# Nanobody side chains against a DUF5069 protein

The target was a DUF5069 domain-containing protein from Blastopirellula.

Target sequence: MTDSDFFLDDGYFETGHISALDGVHGELHFVYRPMIHADKEAYYELAKRADVAPTTAIATFVTRHLQEWSLARPIEVEQVERLRPRLLERLFYIVMGEIASDQEATDLKN

Starting nanobody, numbered sequentially like the target: EVQLVESGGGLVQAGGSLRLSCVASGIITNDDGMAWYRQPPGNERDWVATIYRNALLYADSVKGRFTVSRDNAKNTLYLQMNSLEPEDTATYYCWDRKREIWGQGTLVTVSS

Predicted starting complex, target first:
């Protein structure tokens, strides 16, 4: 048990994993900063603007919270918007802290 | 300009080990996300492993067998490859995300 089990201080990052889904998308590994409540409030403010597409609001916050990913593309809103929809949806919910990422094979052996 | 140069590739029997090195001509820090990719013959370039700060990420196909590390004092990224399989045969490339540069690659051939 560590302090980071309870608090998300500045500079904190987590690793994430989304397993491949045959016929839908490949596997993704990434490093991200989980959203705190203030981040969620900022997302909701952006998402309710009439001049911002819902996907753009999602991609904006995914991009803001990603530090690394296993793709050779730059981490930018335009690239994140082009992720396959099921992959983007899962990534966003993981970044929001709503769902856990997939377990690593080594973690399953523990 | 910063360049990346891979070395350490070669021919090895299945079950063997190799250590790859990637030397950068410029300073690298923990804030530089660095990765190994590989391109099997006739196939696309696949992600293998990434190091970013204290995070180590591995493709599912290599987890438990490969270890990525770096020595910032030597501007060098390493990939220790154990329990090699014929499916690991590929040209291995070093990638620096911050600078968006690739190395020239080093060939690994794993024979059965």
């Amino acid at each position: 048990m560590t302090d980071s089990d309870f608090f998300l201080d500045d500079g904190y990052f987590e690793t994430g994993h989304i397993s491949a889904l045959d016929g839908v998308h490949g596997e993704l590994h990434f490093v991200y900063r989980p959203m705190i409540h203030a981040d969620k409030e900022a997302y909701y403010e952006l998402a309710k603007r009439a001049d911002v597409a819902p996907t753009t609001a999602i991609a904006t916050f995914v991009t803001r919270h990603l530090q690394e990913w296993s793709l050779a593309r730059p981490i930018e809103v335009e690239q994140v918007e082009r992720l396959r929809p099921r992959l983007l949806e899962r990534l966003f919910y993981i970044v929001m802290g709503e769902i856990a990422s997939d377990q690593e094979a080594t973690d399953l052996k523990n | 300009e910063v360049q990346l140069v891979e070395s350490g590739g070669g021919l090895v029997q299945a079950g063997g080990s190799l250590r790859l090195s990637c030397v950068a001509s410029g300073i690298i820090t923990n804030d530089d996300g660095m990765a190994w990719y590989r391109q099997p013959p006739g196939n696309e370039r696949d992600w293998v492993a990434t190091i970013y700060r204290n995070a180590l990420l591995y493709a599912d196909s290599v987890k438990g067998r490969f270890t990525v590390s770096r020595d910032n004092a030597k501007n060098t990224l390493y990939l220790q490859m154990n329990s090699l399989e014929p499916e690991d045969t590929a040209t291995y490339y070093c990638w620096d995300r911050k600078r968006e540069i690739w190395g020239q690659g080093t060939l690994v051939t794993v024979s059965s």

All structures and outcomes described here came from computation, and none was measured in an experiment.

## The CDR2 and CDR3 contacts

The first variant changed the binder's Arg53 to Lys and Arg97 to Gly. Arg53, in CDR2, lay against target Phe13. Arg97, in CDR3, formed a salt bridge with target Glu68 and hydrogen bonds to the backbone of Trp69, Leu71 and Arg73. Predicted affinity fell sharply, and the starting design remained the incumbent, the design to beat. No reliable pose emerged. Lysine keeps a positive charge, whereas glycine removes the whole side chain, so position 97 was the likelier cause.

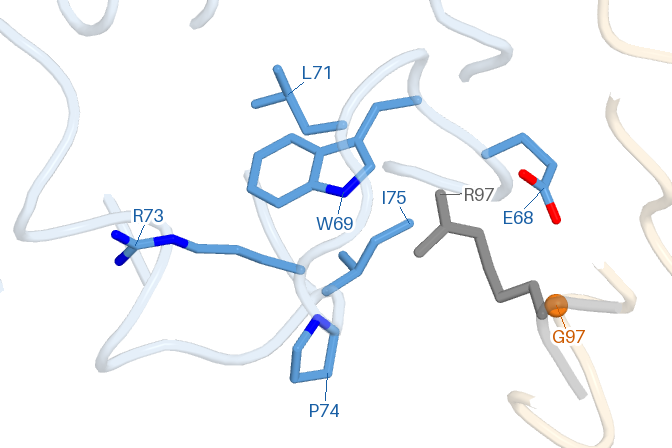
Arg97 to Gly, overlaid on the earlier pose near target Glu68, Trp69, Leu71 and Arg73, with the old side chain gray, the new one orange and target residues blue. The close-ups each come from a single predicted structure, whose polar contacts are dashed; some don't hold up in repeat predictions, and the text doesn't count them.

Next came two CDR2 swaps, Tyr52 to Arg and Leu57 to Phe. Tyr52 rested on target Val31, Gln67 and Glu68 and hydrogen-bonded to Gln67, while Leu57 covered target Thr15, His29, Phe30 and Val31. This variant was predicted to bind far more weakly and could not be placed with confidence. Losing a flat ring at 52 or adding a rigid one at 57 could each have spoiled the fit against the target's strands.

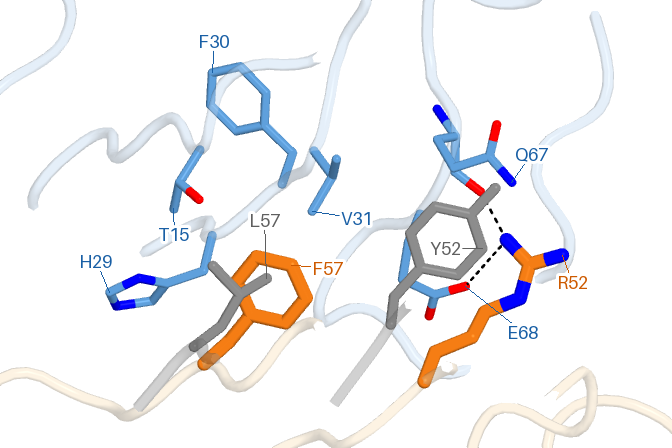
Tyr52 to Arg and Leu57 to Phe, with target Thr15, His29, Phe30, Val31, Gln67 and Glu68.

Arg53 to Lys was then paired with Leu57 to Met, altering the side chains on target Phe13 and on the patch around Val31. Predicted affinity rose, and this became the incumbent. Lys53 still lay on Phe13, and Met57 kept His29, Phe30 and Val31 but gave up Thr15. Both swaps conserved their chemistry, and the contacts did not explain the gain.

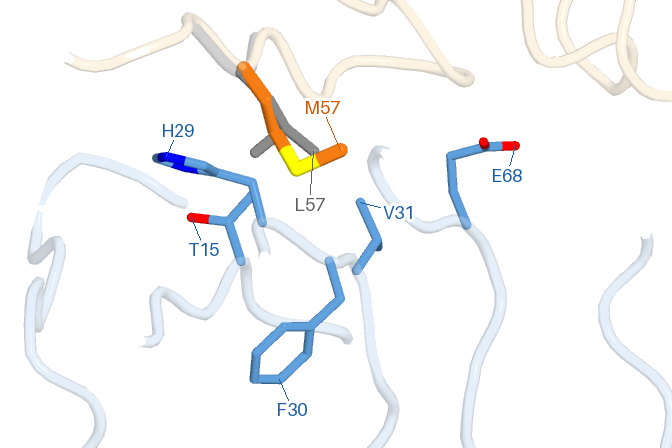
Leu57 to Met, beside target Thr15, His29, Phe30 and Val31.

The following variant took Lys53 to Ala and Trp95 to Thr. Lys53 touched target Phe13, and Trp95, in CDR3, sat against Ala72 in a target loop. The result was a large fall in predicted affinity. Ala53 still reached Phe13, but Thr95 made no lasting contact. The binder's Tyr37 moved its hydrogen bond from the backbone of target Ala72 to Leu71, and its Asp60 lost hydrogen bonds to target His17 and Glu27. Removing the large ring may have let the binder shift, though neither swap was tested alone.

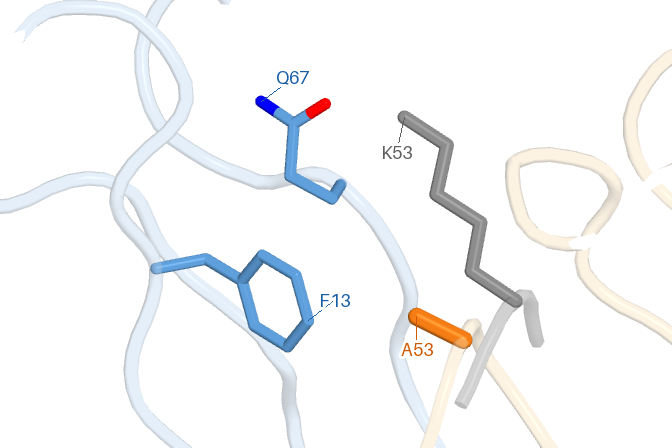
Lys53 to Ala, with target Phe13 and Gln67.

Three swaps followed: Thr50 to Ile, Ala59 to Gly and Glu100 to Lys. In CDR2, Thr50 leaned on target Glu68 and Ala59 grazed target Glu27 and His29; Glu100, in CDR3, had no persistent partner. The variant was predicted to bind more weakly and was dropped. Ile50 stayed on Glu68, Gly59 lost touch, and Lys100 gained a salt bridge to target Glu76. The binder's Tyr37 again changed backbone partners, and its Asp60 lost the same hydrogen bonds. The new salt bridge apparently did not make up for these disturbances.

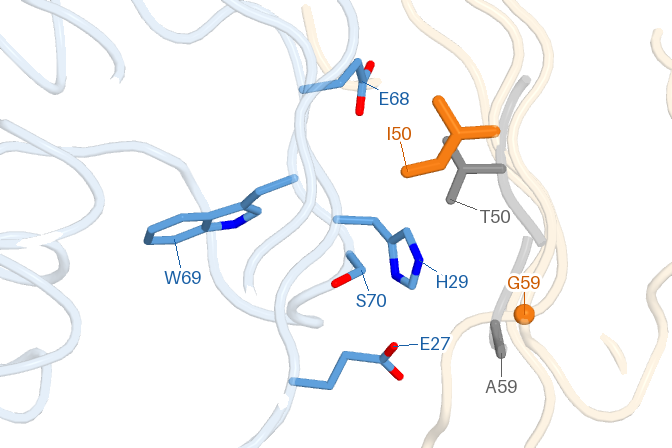
Thr50 to Ile and Ala59 to Gly, near target Glu27, His29 and Glu68.

## Around target Glu68

A single CDR1 swap, Gly33 to Ser, added a side chain where the binder had only brushed target Glu68. Predicted affinity rose, giving a new incumbent that also carried Lys53 and Met57. Ser33 packed against Glu68 and hydrogen-bonded to it, and the binder's Asp60 gained a hydrogen bond to target His29. Because the swap stood alone, the gain belonged to it. A small hydroxyl group probably suited the site by reaching the carboxylate without crowding it.

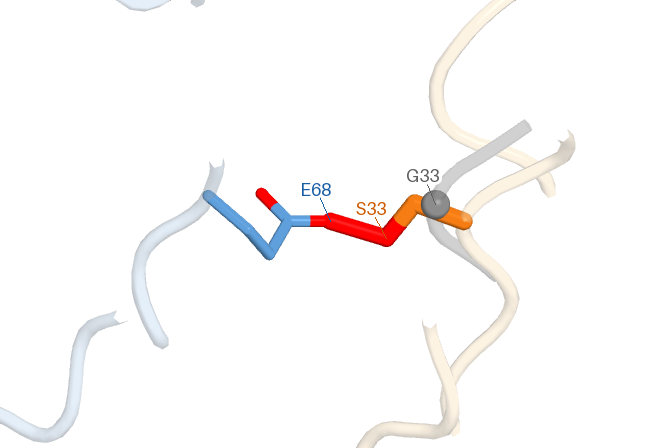
Gly33 to Ser, next to target Glu68.

The next variant combined Ser33 to Gly, Tyr52 to Ile and Met57 to Leu. Ser33 held its hydrogen bond to target Glu68, Tyr52 spanned target Val31, Gln67 and Glu68, and Met57 covered target His29, Phe30 and Val31. Predicted affinity fell steeply, with no dependable pose. Gly33 and Leu57 had both been in the starting design, so suspicion fell on Ile52.

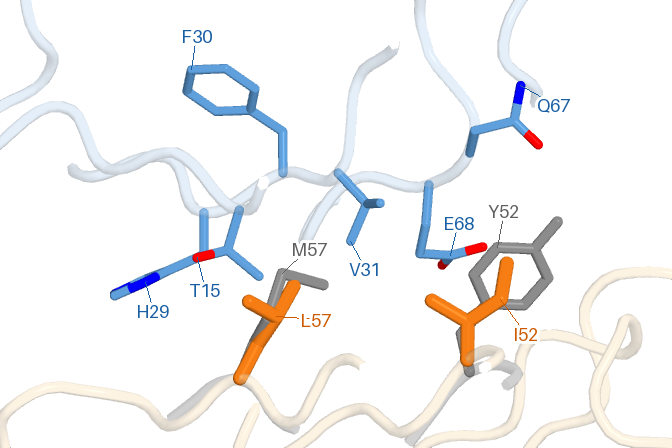
Met57 to Leu and Tyr52 to Ile, with target His29, Phe30, Val31, Gln67 and Glu68.

Ser33 to Gly and Tyr52 to Ile were then made with Met57 left in place, again altering two neighbors of target Glu68. This variant too was predicted to bind much more weakly and lacked a convincing pose. It differed only at position 52 from the previous incumbent, which did have a pose, so Ile52 was enough to cause that loss. A short, branched side chain probably could not cover the surface that the tyrosine ring did.

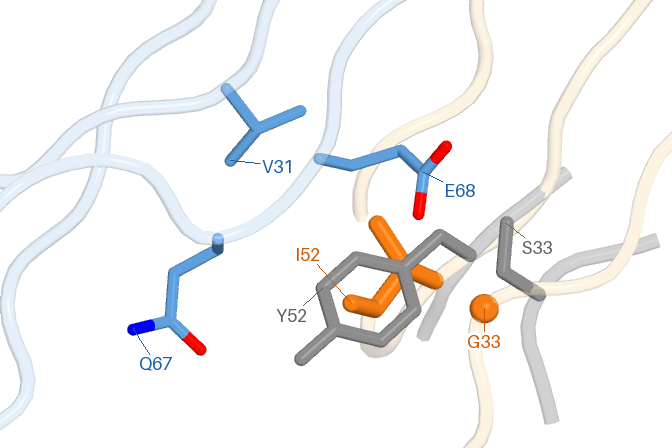
Tyr52 to Ile and Ser33 to Gly, with target Val31, Gln67 and Glu68.

Met57 to Leu was next joined by Arg97 to Gln. Met57 lay on the patch around target Val31, while Arg97 paired with target Glu68 and bonded to the backbone of Trp69, Leu71, Ala72 and Arg73. Predicted affinity fell a long way. Leu57 regained Thr15, but Gln97, although still touching Glu68, lost the salt bridge and kept only the bond to Arg73. The likely reason was that a neutral amide could replace neither arginine's charge nor its fan of hydrogen-bond donors.

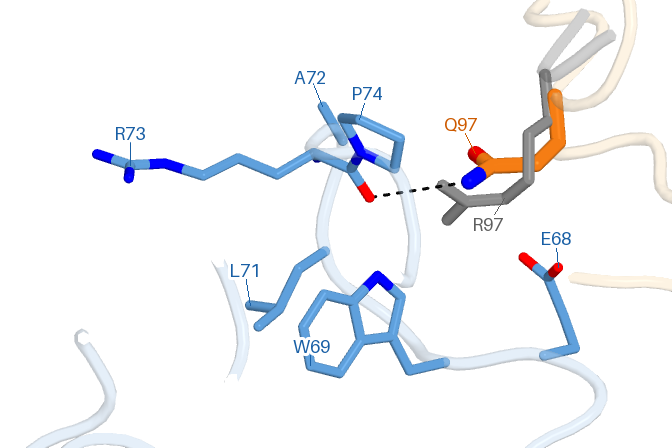
Arg97 to Gln, with target Glu68, Trp69, Leu71, Ala72 and Arg73.

## CDR1 and CDR2 along the target's strands

Another variant made Ser33 to Gly, Tyr58 to Phe and Ala59 to Ile. Ser33 bonded to target Glu68, Tyr58 made a backbone hydrogen bond with target His29, and Ala59 skimmed Glu27 and His29. It was predicted to bind far more weakly. Gly33 gave up its bond, yet Phe58 kept the backbone interaction, Ile59 stayed marginal, and the binder's Tyr52 regained a hydrogen bond to target Gln67. Losing the serine probably contributed, but the contacts did not account for so large a fall.

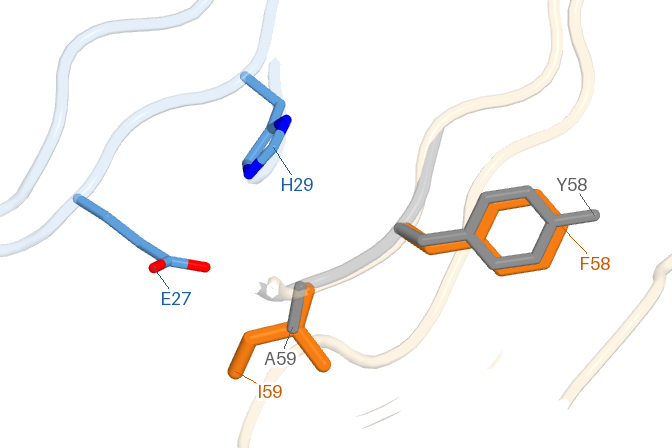
Tyr58 to Phe and Ala59 to Ile, beside target Glu27 and His29.

Ser33 to Lys was tried with Ala55 to Val. The serine was a partner of target Glu68, and Ala55, in CDR2, lay at the fringe of target Phe13, Thr15 and Val31. A steep fall in predicted affinity followed, and no trustworthy pose was found. Lysine might seem a natural partner for glutamate, but it may have been too long here and too near the binder's positive Arg97. Crowding by Val55 was also possible.

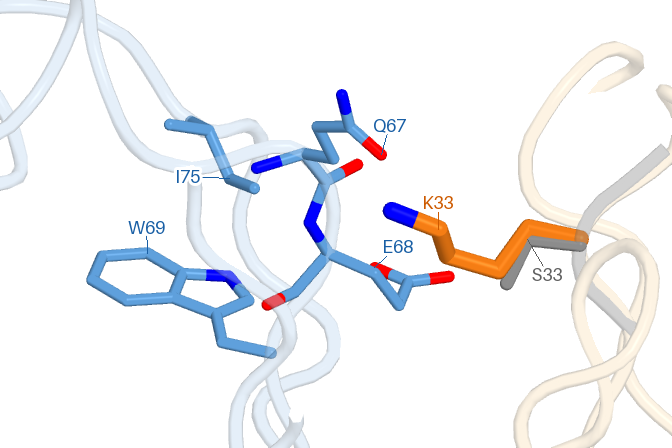
Ser33 to Lys, overlaid on the earlier pose near target Gln67, Glu68 and Trp69.

Then came Ser33 to Thr, Tyr52 to Asn and Tyr58 to Phe, at residues touching target Glu68, the Val31 and Gln67 surface, and His29, respectively. Predicted affinity fell far below the incumbent's, and the placement was uncertain. Thr33 retained a hydroxyl and Phe58 had already proved compatible with a pose, so the small, polar Asn52 was the most plausible cause.

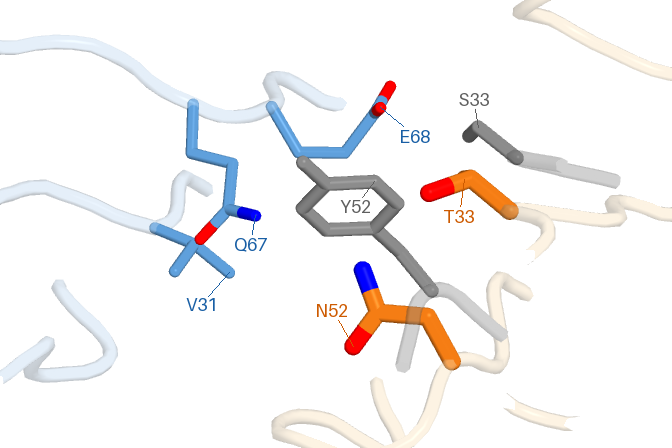
Tyr52 to Asn and Ser33 to Thr, with target Val31, Gln67 and Glu68.

The next set was Thr50 to Asn, Tyr52 to Trp and Tyr58 to Arg. Thr50 and Tyr52 both touched target Glu68, the tyrosine also covering Val31 and Gln67, and Tyr58 bonded to target His29. The variant was predicted to bind much more weakly. Asn50 gained a hydrogen bond to Glu68, and Trp52 kept the tyrosine's partners and added Phe13, but Arg58 lost the backbone bond. An aromatic ring at 52 seemed able to preserve a pose, although the extra contacts did not rescue this combination.

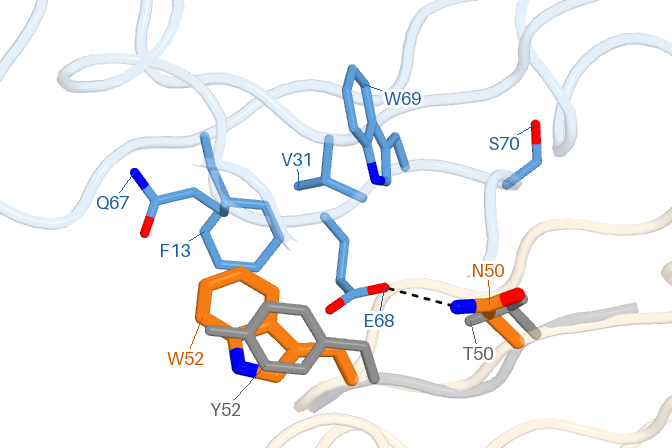
Tyr52 to Trp and Thr50 to Asn, with target Phe13, Val31, Gln67 and Glu68.

Ser33 to Asp, Lys53 to Ser and Met57 to Tyr were made together. Ser33 bonded to target Glu68, Lys53 by now only brushed target Gln67, and Met57 sat on His29, Phe30 and Val31. Predicted affinity fell heavily. The binder adopted a different pose, with Asp33 touching target Leu21 and forming a salt bridge to Arg86, Tyr57 on target Gly23 and Val24, and Ser53 without a steady partner. Repulsion between Asp33 and Glu68, or the bulk of Tyr57, may have disfavored the original site.

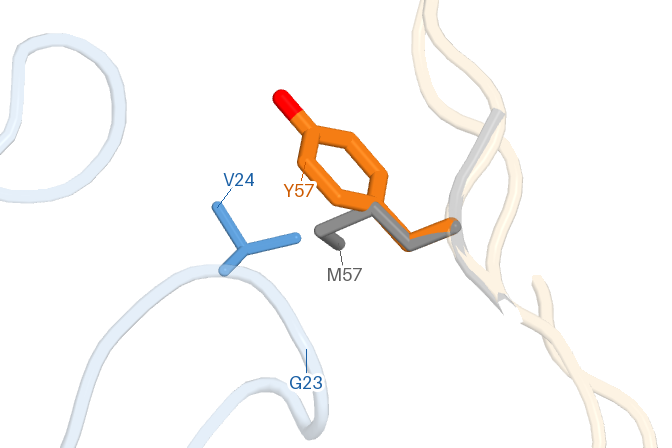
Met57 to Tyr, with the old binder overlaid on the new pose near target Gly23 and Val24.

A further variant carried Asn54 to Thr, Met57 to Leu and Ala59 to Leu, all in CDR2. Asn54 scarcely reached target Phe13, Met57 covered the Val31 patch, and Ala59 grazed target Glu27 and His29. It was predicted to bind more tightly and became the incumbent. Thr54 remained peripheral, Leu57 recovered Thr15, and Leu59 packed against Glu27. Fuller coverage of the surface was a reasonable explanation, though no single swap could be credited.

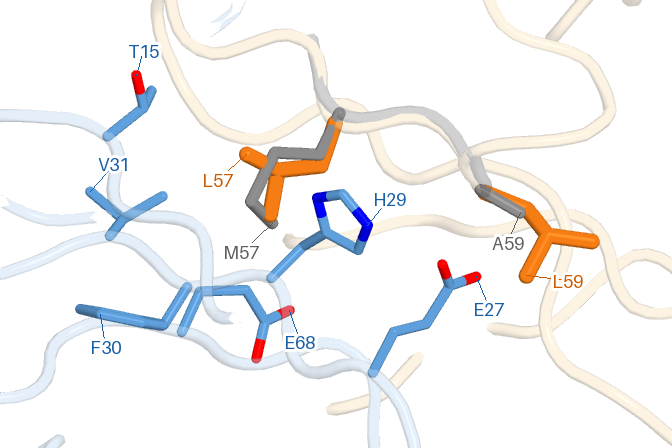
Met57 to Leu and Ala59 to Leu, with target Thr15, Glu27, His29, Phe30 and Val31.

On that background came Tyr52 to Leu, Tyr58 to Val and Leu59 to Phe. The old residues had touched, in turn, target Val31, Gln67 and Glu68; His29; and Glu27. Predicted affinity fell sharply, and no credible pose remained. This matched every other nonaromatic replacement at 52, although the other two swaps may have contributed.

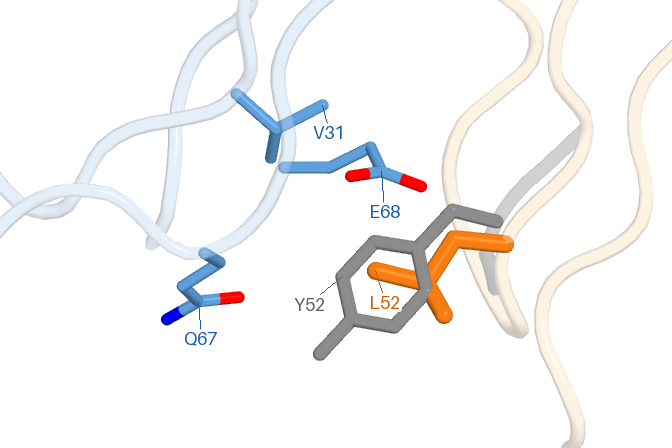
Tyr52 to Leu, overlaid on the earlier pose near target Val31, Gln67 and Glu68.

## The interface as a whole

The best design overall carried Gly33 to Ser, Arg53 to Lys, Asn54 to Thr and Ala59 to Leu, with position 57 back at leucine. It was predicted to bind far more tightly than the start, through a confidently modelled interface.

Final sequence: EVQLVESGGGLVQAGGSLRLSCVASGIITNDDSMAWYRQPPGNERDWVATIYKTALLYLDSVKGRFTVSRDNAKNTLYLQMNSLEPEDTATYYCWDRKREIWGQGTLVTVSS

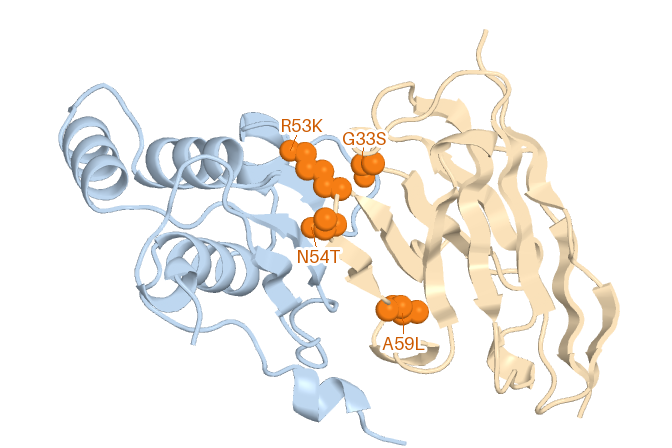
The whole final complex, with the target pale blue, the binder pale orange and the side chains that differ from the start as orange spheres.

The predictions favored a binder built around target Glu68, with arginine at 97 to pair with its charge and bond to the neighboring backbone, serine at 33 to add a hydrogen bond, and tyrosine at 52 to cover it along with Val31 and Gln67. They favored leucine or methionine at 57 on the target's strands and lysine at 53 near Phe13, and the best combination placed leucine at 59 against Glu27. That design also kept the binder's Tyr37 and Trp95 on target Ala72, Trp47 and Tyr58 at target His29, and Asp60 bonded to target His17, Glu27 and His29.

The predictions argued against a nonaromatic residue at 52, a neutral one at 97, a charged one at 33, an aromatic one at 57 and a small one at 95. Most of these warnings came from combined swaps, and the firmest concerned positions 52 and 97.